Biochemist: The surface our nanobody covers is mainly a helical stretch and its neighbouring loops on a peptidoglycan-recognition protein from Venerida.

The target sequence is MHVYSMCVILCLATYTVHGRHVGSCSGITFVTRAQWGAREPKSTADINVPVPEFFVHHTDTHECFNISECCAMMRGIQDFHMDVRKWDDIGYNFLVGEDGNVYEGRGWTHVGAQVKGYNSKSFGTSIIGNYMKILPNVKALSALKSLLECGVELGNISPKYRLYGHRDAGHTTDCPGDVLYSEIRRWPHYSHEPPQHASLLAFTAKSALGARLHSLEDGNKLTS

The starting nanobody is EVQLVESGGGLVQAGGSLRLFCAASGFTFSDYSMAWLRQAPGKRREWVALIFTRGKTNYADSVKDRFTISRDNAKNTVSLQMNSLKPEDTAIYFCARYRGIVIDLWGQGTQVTVSS

In silico complex, binder last:
């Protein structure tokens, strides 16, 4: 009885953890930093989880449709963020290719550089491409939805999280592109309430220190 | 055929100047941001300068105030004026085209050697 109970529990737990842990996450192919050839970050800052907000981005680059192309895109985006923008690392927590894979950016444990004023209380995921005029393919959209569910299951994203596009943070940006933006507005967690600005909250309770910390964050949109 | 072709490299003494050119063909040049990168022996390729489609420029700290990137959309060229050259500027210099924030086209490179 104990052996059968442990075997059944282990089989159910393994099947449930494999199906559920990797089943929220198990329909996702994660491509790690080592796999895409990431450079080491210059520094990192730990993020407190679960986060209450999640921002969707696009990279405003061309799209990628297989792991070879997407890994090259990941390296190129990281190079631009680190060398030209002088950031510590690629800015997004995760990225998604039109190959349906999820590419590890700063991950679940570090603060991103993805939405100025919100990075310490949110994750950001970018779909690799320009989605002003086209919708990401079904593989990419499914990967993004699965990533959100996975983040909730792992305790990294609040179950009551608010979903936004980058433009919802009050910045002058087209991100995540008009077509992708219209799509995510139909998703259950999309919030019509303004996102809660961490620096504004700190400003109402604190002084210039909060404003100084806020000013160290930067957008990732290429401008002329 | 879509290509970038660098020229103007060579040997120069420290303190000297050199001007690199990059000729672009096979695409609408004015639609793209352009860059110069360099690779010294044993080092990874590093970004040097960027010029945006509208002419705004950005430079690596190591070359700021010594190098000037410019573009001529009528001639489909980008150039790099390099002044006050130092031995550490010795490298193969590459012209590159950005598509958004990612490079999608490279030239073959031109060697710059700065002797002490």
């Amino acid at each position: 009885m104990h052996v059968y109970s442990m075997c059944v529990i282990l089989c159910l737990a393994t099947y449930t953890v494999h199906g559920r842990h990797v089943g929220s996450c198990s329909g996702i192919t994660f491509v790690t930093r080592a796999q895409w050839g990431a450079r080491e970050p210059k520094s990192t800052a730990d993020i407190n989880v679960p986060v209450p907000e999640f921002f969707v981005h696009h990279t405003d680059t061309h799209e990628c449709f297989n792991i070879s192309e997407c890994c090259a895109m990941m390296r190129g985006i990281q190079d631009f963020h680190m060398d030209v923008r002088k950031w510590d690392d690629i800015g997004y927590n995760f990225l998604v290719g039109e190959d349906g894979n999820v590419y590890e950016g700063r991950g679940w444990t570090h603060v991103g550089a993805q939405v100025k004023g919100y990075n310490s209380k949110s994750f950001g995921t970018s779909i690799i491409g320009n989605y002003m005029k086209i919708l990401p393919n079904v593989k990419a959209l499914s990967a993004l939805k699965s990533l959100l569910e996975c983040g909730v299951e792992l305790g990294n994203i609040s179950p009551k999280y608010r979903l936004y596009g980058h433009r919802d943070a009050g910045h002058t940006t087209d991100c995540p592109g008009d077509v992708l933006y219209s799509e995510i507005r139909r998703w259950p967690h999309y919030s019509h309430e303004p996102p809660q600005h961490a620096s504004l909250l700190a400003f109402t309770a604190k002084s210039a220190l909060g404003a100084r910390l806020h000013s160290l964050e930067d957008g990732n949109k290429l401008t002329s | 055929e879509v290509q970038l072709v660098e020229s103007g490299g060579g040997l120069v003494q420290a303190g000297g100047s050199l001007r690199l050119f990059c000729a672009a063909s096979g695409f609408t040049f004015s639609d793209y941001s352009m860059a110069w990168l360099r690779q010294a022996p044993g080092k990874r390729r590093e970004w040097v300068a960027l010029i945006f489609t509208r002419g705004k420029t950005n430079y690596a700290d190591s070359v700021k105030d010594r190098f000037t990137i410019s573009r001529d959309n009528a001639k489909n060229t980008v150039s790099l004026q390099m002044n006050s050259l130092k031995p550490e500027d010795t490298a193969i210099y590459f012209c590159a085209r950005y598509r958004g924030i990612v490079i999608d086209l490279w030239g073959q490179g031109t060697q710059v050697t700065v002797s002490s």

Structural biologist: All structures and effects on binding here come from computation, not experiment. Numbering runs sequentially along each chain, with no antibody scheme, and every mutation is in the nanobody. Initially its CDR3 lies against the target's His62, Met73, Ile77 and Phe80, while framework Trp47 covers the target's Asp83 and Val84.

Biochemist: Is it a worse binder after Arg54 to Lys, Ile101 to Asp and Val102 to Lys?

Structural biologist: Yes, it is predicted to be far worse, with no reliable placement on the target. In CDR2, Arg54 has no stable contact to lose, but in CDR3, Ile101 touches the target's Ile77 and Phe80, and Val102 its Met73. Putting charges on that greasy patch may be costly, though the three mutations can't be separated. The start remains the parent sequence, the best so far, on which the next variant is built.

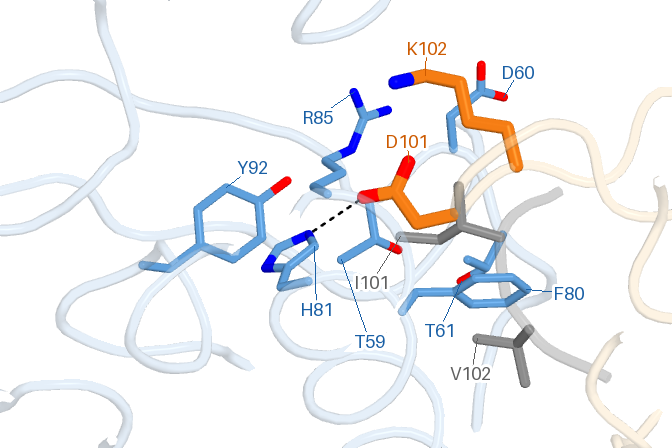
Ile101 to Asp and Val102 to Lys near the target's Thr61, Phe80 and His81, with old side chains gray, new ones orange and target residues blue. Here and below, any dashes link polar atoms that lie close in one sampled model; some don't hold up in repeat predictions, and the text doesn't count them.

Biochemist: Tell me whether Ser33 to Trp affects binding.

Structural biologist: It seems to: predicted binding improves. This CDR1 serine makes no lasting contact, whereas tryptophan reaches the target's Phe80, plausibly giving that ring a broad nonpolar partner. The nanobody also shifts, bringing its Val102 against the target's Thr61. Trp33 joins the parent sequence.

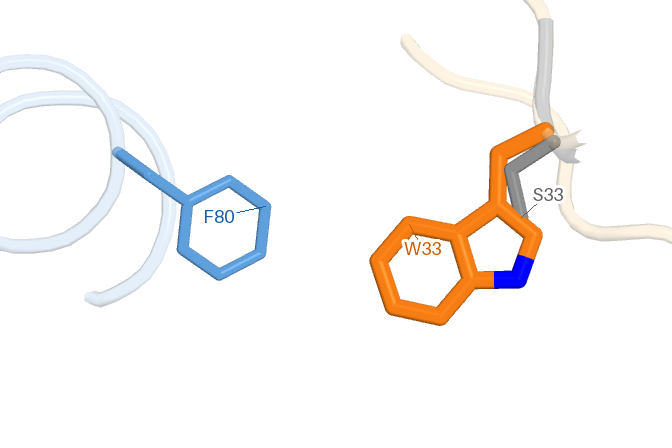
Ser33 to Trp beside the target's Phe80.

Biochemist: What consequence do Leu50 to Phe and Val102 to Ile have?

Structural biologist: Modelled binding becomes weaker, so neither is kept. In CDR2, Phe50 presses against the target's Phe80 and Val84, which leucine only grazes. Ile102 meets the same target residues as valine: Thr61, Met73, Gly76 and Ile77. The nanobody's Trp47 gains the target's Lys86, but its Arg99 loses the target's His62. Perhaps the added bulk disturbs the fit.

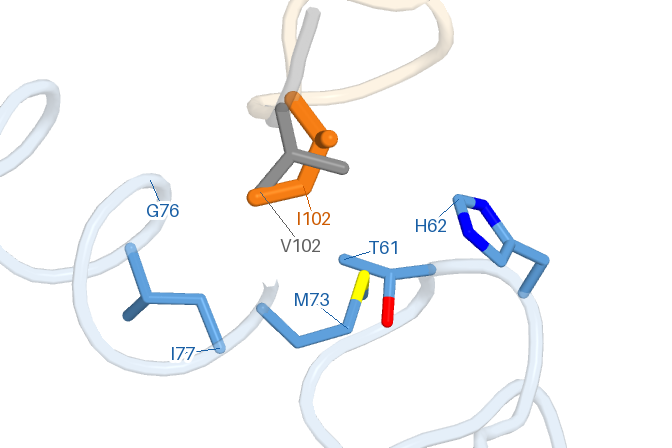
Val102 to Ile among the target's Thr61, Met73, Gly76 and Ile77.

Biochemist: Could you say whether Trp33 to Ala with Ile101 to Met is favourable?

Structural biologist: It is predicted to be unfavourable, and the parent sequence stands. Met101 retains isoleucine's contacts with the target's Ile77 and Phe80 and adds Thr59, Thr61 and His81. But Ala33 falls short of the target's Phe80, the nanobody moves, and its Val102 leaves the target's Thr61. Losing tryptophan is a likely cause, though methionine may contribute.

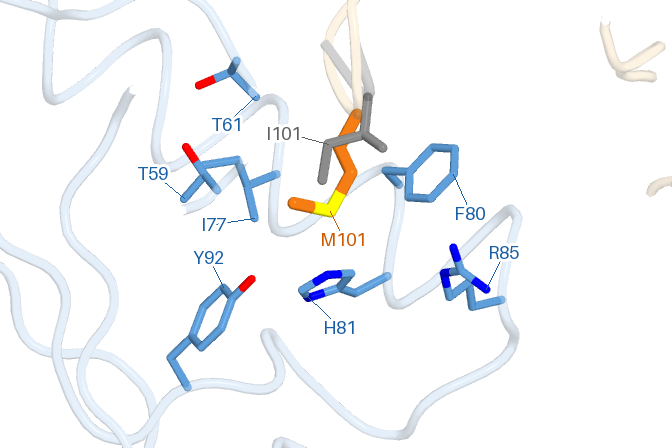
Ile101 to Met near the target's Thr59, Thr61, Ile77, Phe80 and His81.

Biochemist: Does Phe52 to Tyr reduce binding?

Structural biologist: No, it increases predicted binding, and Tyr52 is carried forward. In the parent sequence this CDR2 phenylalanine has no consistent partner. Tyrosine adds a hydroxyl and brushes the target's Val84 as the nanobody repositions. So light a contact hardly explains the gain.

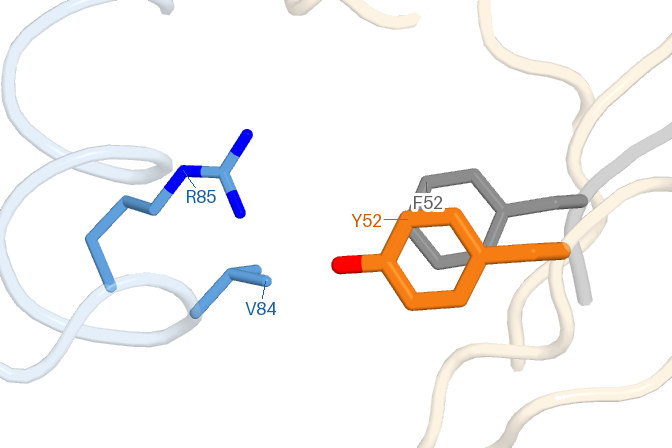
Phe52 to Tyr near the target's Val84 and Arg85.

Biochemist: Is the nanobody a worse binder after Tyr52 to Phe and Tyr98 to Phe?

Structural biologist: Yes, far worse in the prediction, which finds no dependable arrangement, so both tyrosines stay. In the parent sequence, Tyr52 skims the target's Val84, and Tyr98 in CDR3 rests on its Phe80. Phe52 merely restores an earlier design that does dock, so suspicion falls on losing Tyr98's hydroxyl, although no hydrogen bond to the target accounts for that.

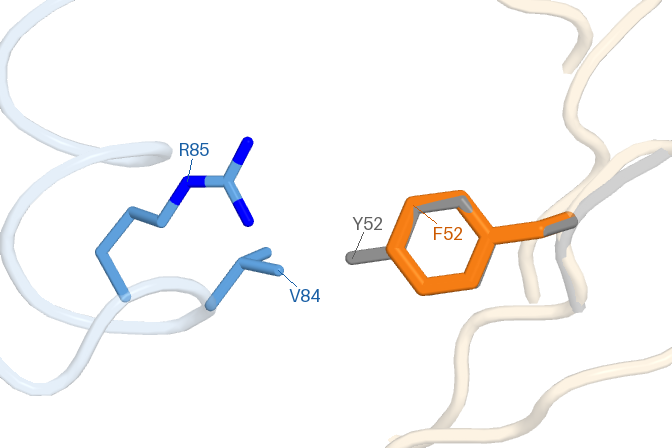
Tyr52 to Phe near the target's Val84 and Arg85, with the variant laid onto the earlier design's pose.

Biochemist: Does Arg99 to Ile affect binding?

Structural biologist: It appears to: computed binding weakens, and arginine stays. Both side chains at this CDR3 position lie against the target's His62, so the contacts don't explain the loss. A long, flexible, polar residue may suit this loop better than a branched hydrophobic one.

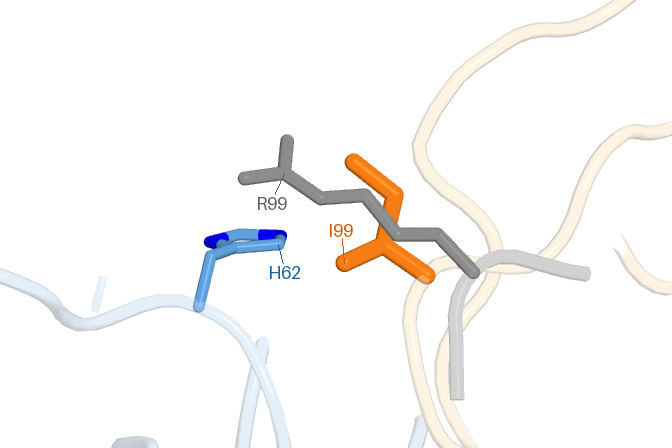
Arg99 to Ile beside the target's His62.

Biochemist: What do Gly100 to Lys and Ile101 to Glu do to binding?

Structural biologist: Binding is predicted to become stronger. Gly100 hardly reaches the target's Asp60, whereas lysine lies against it and forms a salt bridge. Glu101 gives up isoleucine's contact with the target's Ile77 but keeps Phe80, hydrogen-bonds to His81 and forms a salt bridge with Arg85. Each new CDR3 charge meets its opposite, which probably explains the gain, though their shares are unknown. Both enter the parent sequence.

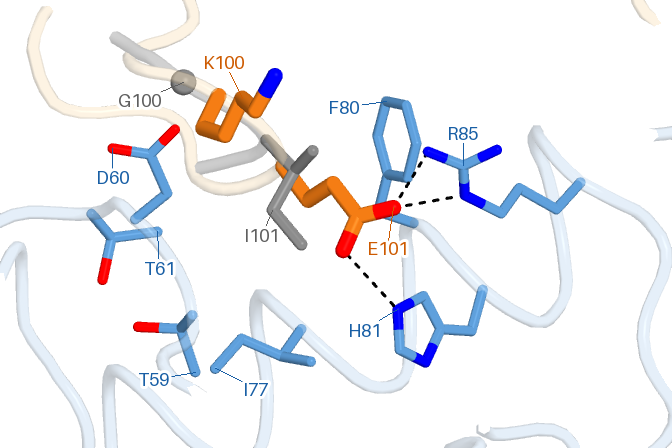
Gly100 to Lys and Ile101 to Glu near the target's Asp60, Phe80, His81 and Arg85.

Biochemist: Is Asp104 to Glu a favourable change?

Structural biologist: No, it is strongly unfavourable in the model and is dropped. This CDR3 residue keeps its charge, gains one methylene and only grazes the target's His62 either way. The nanobody shifts, but the local contacts don't explain so large a loss.

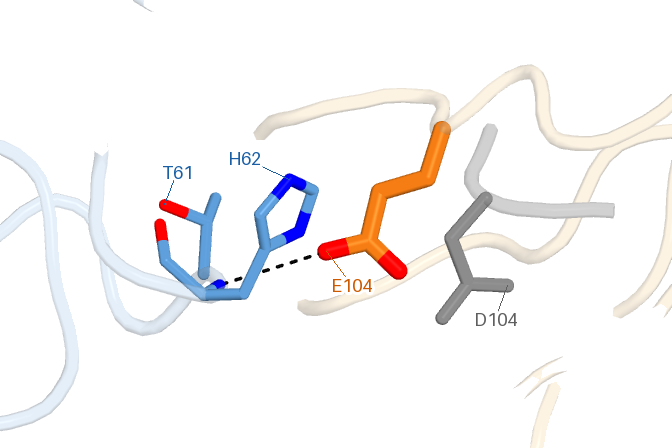
Asp104 to Glu near the target's Thr61 and His62.

Biochemist: Do Tyr52 to Glu, Tyr98 to Trp and Val102 to Ile reduce binding?

Structural biologist: Yes, predicted binding falls sharply, with no trustworthy placement, and the parent sequence is unchanged. Tyr52 normally skims the target's Phe80 and Val84, Tyr98 rests on its Phe80, and Val102 fits against its Thr61, Met73 and Ile77. A charge beside this nonpolar surface or extra bulk upon it could be responsible.

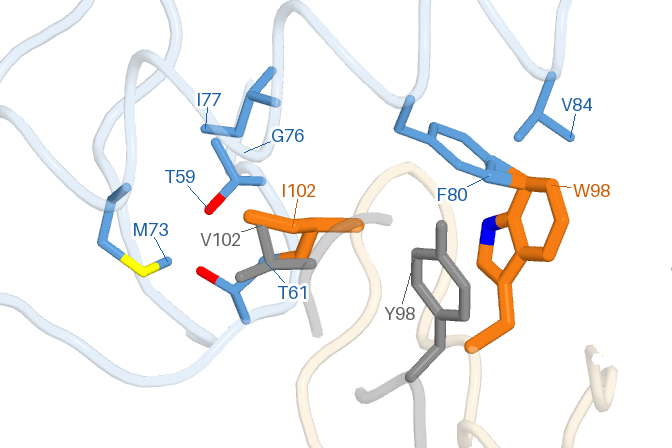
Tyr98 to Trp and Val102 to Ile near the target's Thr61, Met73, Ile77 and Phe80.

Biochemist: Is it a worse binder after Trp33 to Leu?

Structural biologist: Yes, it is expected to bind far worse, and no convincing complex emerges. Trp33 stays. Leucine is hydrophobic too, but presumably lacks the reach and flat face that tryptophan offers the target's Phe80. That also fits the lack of contact from serine and alanine.

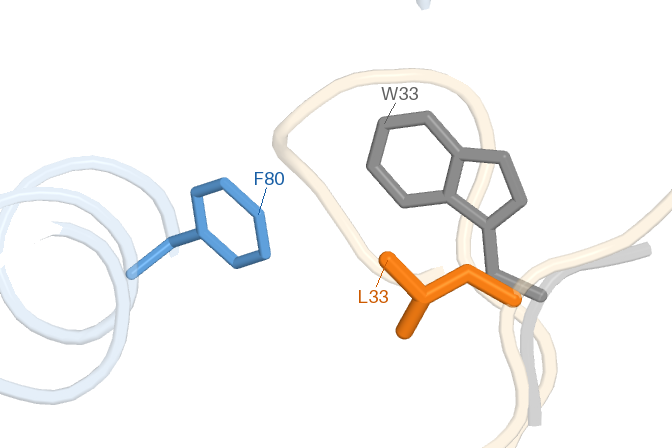
Trp33 to Leu beside the target's Phe80.

Biochemist: Tell me whether Ile103 to Val with Asp104 to Glu affects binding.

Structural biologist: It doesn't appear to: predicted binding is about the same, and the pair isn't adopted. Neither residue at CDR3 position 103 steadily touches the target. Glu104 now lies against the target's His62 and hydrogen-bonds to it, where aspartate scarcely reaches. Valine seems to offset the harm of Glu104 alone, perhaps by letting the loop settle differently.

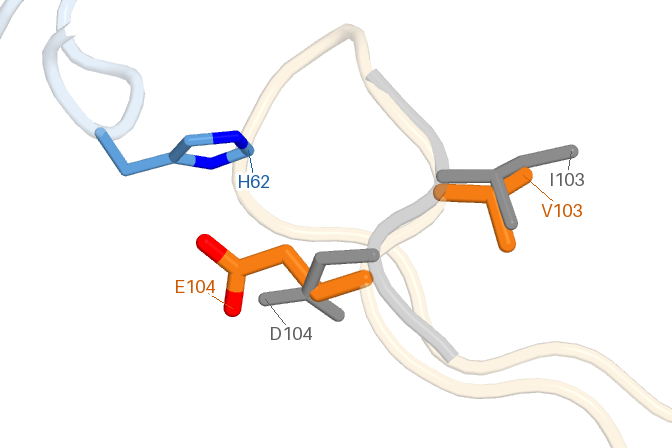
Ile103 to Val and Asp104 to Glu near the target's His62.

Biochemist: What is the consequence of combining Phe29 to Val, Ile103 to Val and Asp104 to Glu?

Structural biologist: Computed binding becomes stronger, and all three enter the parent sequence. Positions 29 and 103 have no lasting target contact before or after, and Glu104, like aspartate, only brushes the target's His62. Since the other two mutations are neutral together, Val29 in CDR1 makes the difference in this background. Contacts don't explain it; an indirect effect on loop shape is possible.

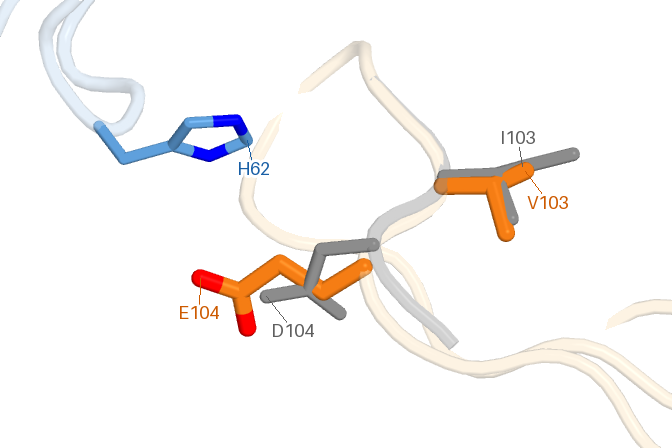
Ile103 to Val and Asp104 to Glu in this variant, beside the target's His62.

Biochemist: Are Tyr52 to Val, Tyr59 to Phe and Glu101 to Leu favourable together?

Structural biologist: No, they are predicted to be highly unfavourable, leaving the docking uncertain, and none is kept. In CDR2, Tyr52 lightly touches the target's Phe80 and Val84, and Tyr59 its Lys86. Leucine cannot reproduce Glu101's hydrogen bond to the target's His81 or salt bridge to its Arg85. That is a plausible cause, but it isn't isolated.

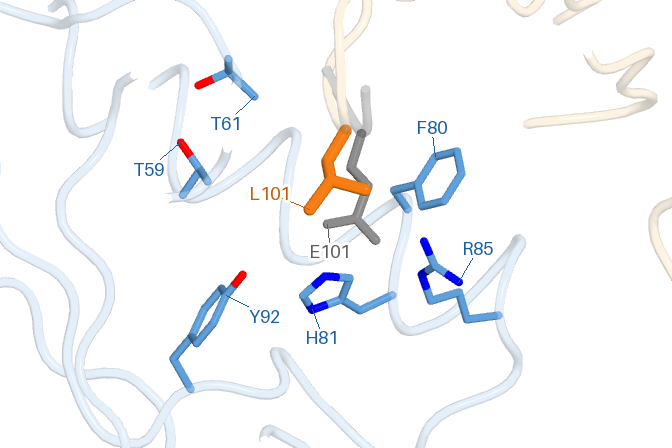
Glu101 to Leu near the target's Phe80, His81 and Arg85, with the variant laid onto the earlier design's pose.

Biochemist: Does Tyr59 to Trp reduce binding?

Structural biologist: No, modelled binding holds about level, and the parent sequence keeps tyrosine. Either ring makes only glancing contact with the target's Lys86, suggesting a peripheral position where a larger aromatic adds little.

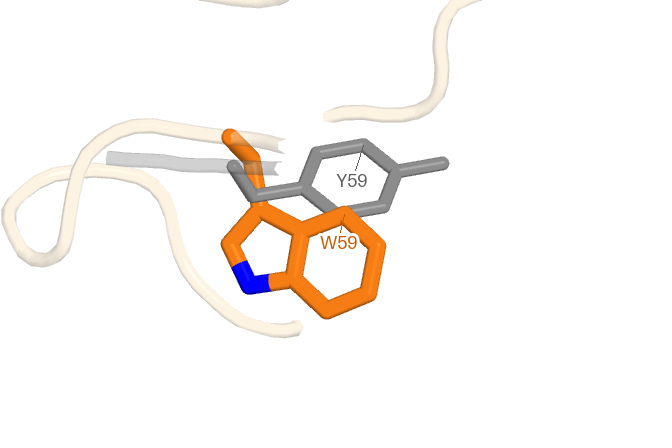
Tyr59 to Trp, with no target residue close enough to be drawn.

Biochemist: Is the nanobody a worse binder after Tyr98 to Asp?

Structural biologist: Yes, far worse by prediction, with no credible binding position, so Tyr98 stays. A small charged group replaces the ring against the target's Phe80. Variants carrying phenylalanine or tryptophan here also fare badly, albeit with other mutations, so tyrosine's particular size and hydroxyl may both matter.

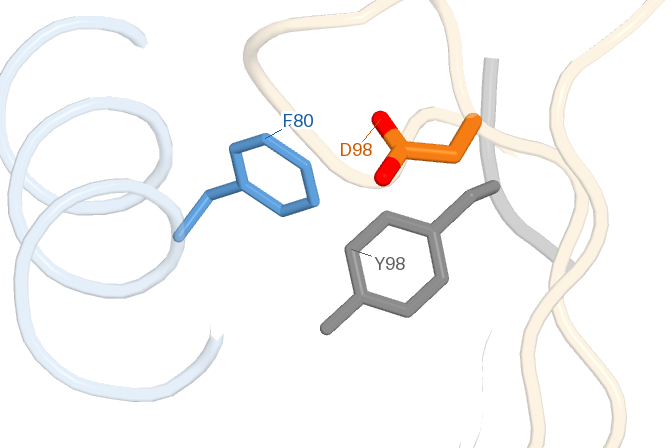
Tyr98 to Asp beside the target's Phe80.

Biochemist: Does Glu101 to Trp affect binding?

Structural biologist: It seems to: predicted binding weakens, and glutamate stays. Tryptophan lies against the target's Ile77, Phe80, His81 and Arg85, and the nanobody's Val102 gains the target's Gly76. But the hydrogen bond to the target's His81 and the salt bridge to its Arg85 vanish. Broader packing apparently cannot replace them.

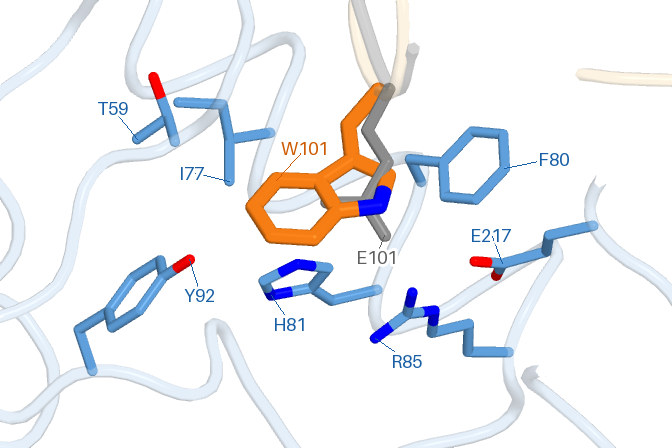
Glu101 to Trp near the target's Ile77, Phe80, His81 and Arg85, with the old binder laid onto the new pose.

Biochemist: Which design is best overall?

Structural biologist: The one carrying Val29, Trp33, Tyr52, Lys100, Glu101, Val103 and Glu104. It is predicted to bind far better than the start, with a confidently modelled interface.

Its sequence is EVQLVESGGGLVQAGGSLRLFCAASGFTVSDYWMAWLRQAPGKRREWVALIYTRGKTNYADSVKDRFTISRDNAKNTVSLQMNSLKPEDTAIYFCARYRKEVVELWGQGTQVTVSS

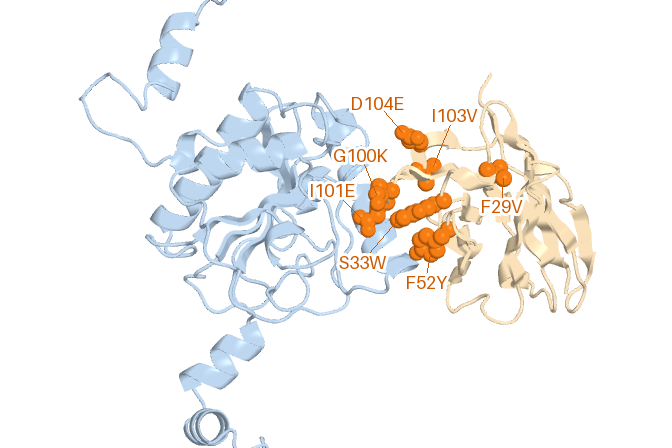
The whole final complex, with the target pale blue, the binder pale orange and side chains that differ from the start as orange spheres.

Biochemist: So what does this target want from a binder?

Structural biologist: The predictions favour a nonpolar centre bordered by matched charges. The target's Phe80 is the hub, met by the nanobody's large aromatic Trp33 and Tyr98, with Leu50 alongside. The compact, hydrophobic Val102 fits the target's Thr61, Met73 and Ile77. Position 100 suits a positive side chain for the target's Asp60, and position 101 a glutamate for its His81 and Arg85. Arginine is preferred to isoleucine at 99, and tyrosine to phenylalanine at 52.

Other contacts are modelled but never varied. The nanobody's Trp47 covers the target's Asp83 and Val84, and its Asn58 hydrogen-bonds to that valine's backbone. Its Arg44 forms salt bridges with the target's Asp79 and Asp83, despite sitting near the target's like-charged Arg39.

The predictions argue against shrinking Trp33, replacing Tyr98, trading Glu101's polar bonds for bulk, or introducing Glu104 without Val103. Enlarging positions 50 and 102, or putting a charge at 102, also looks risky, though that evidence comes only from combined mutations.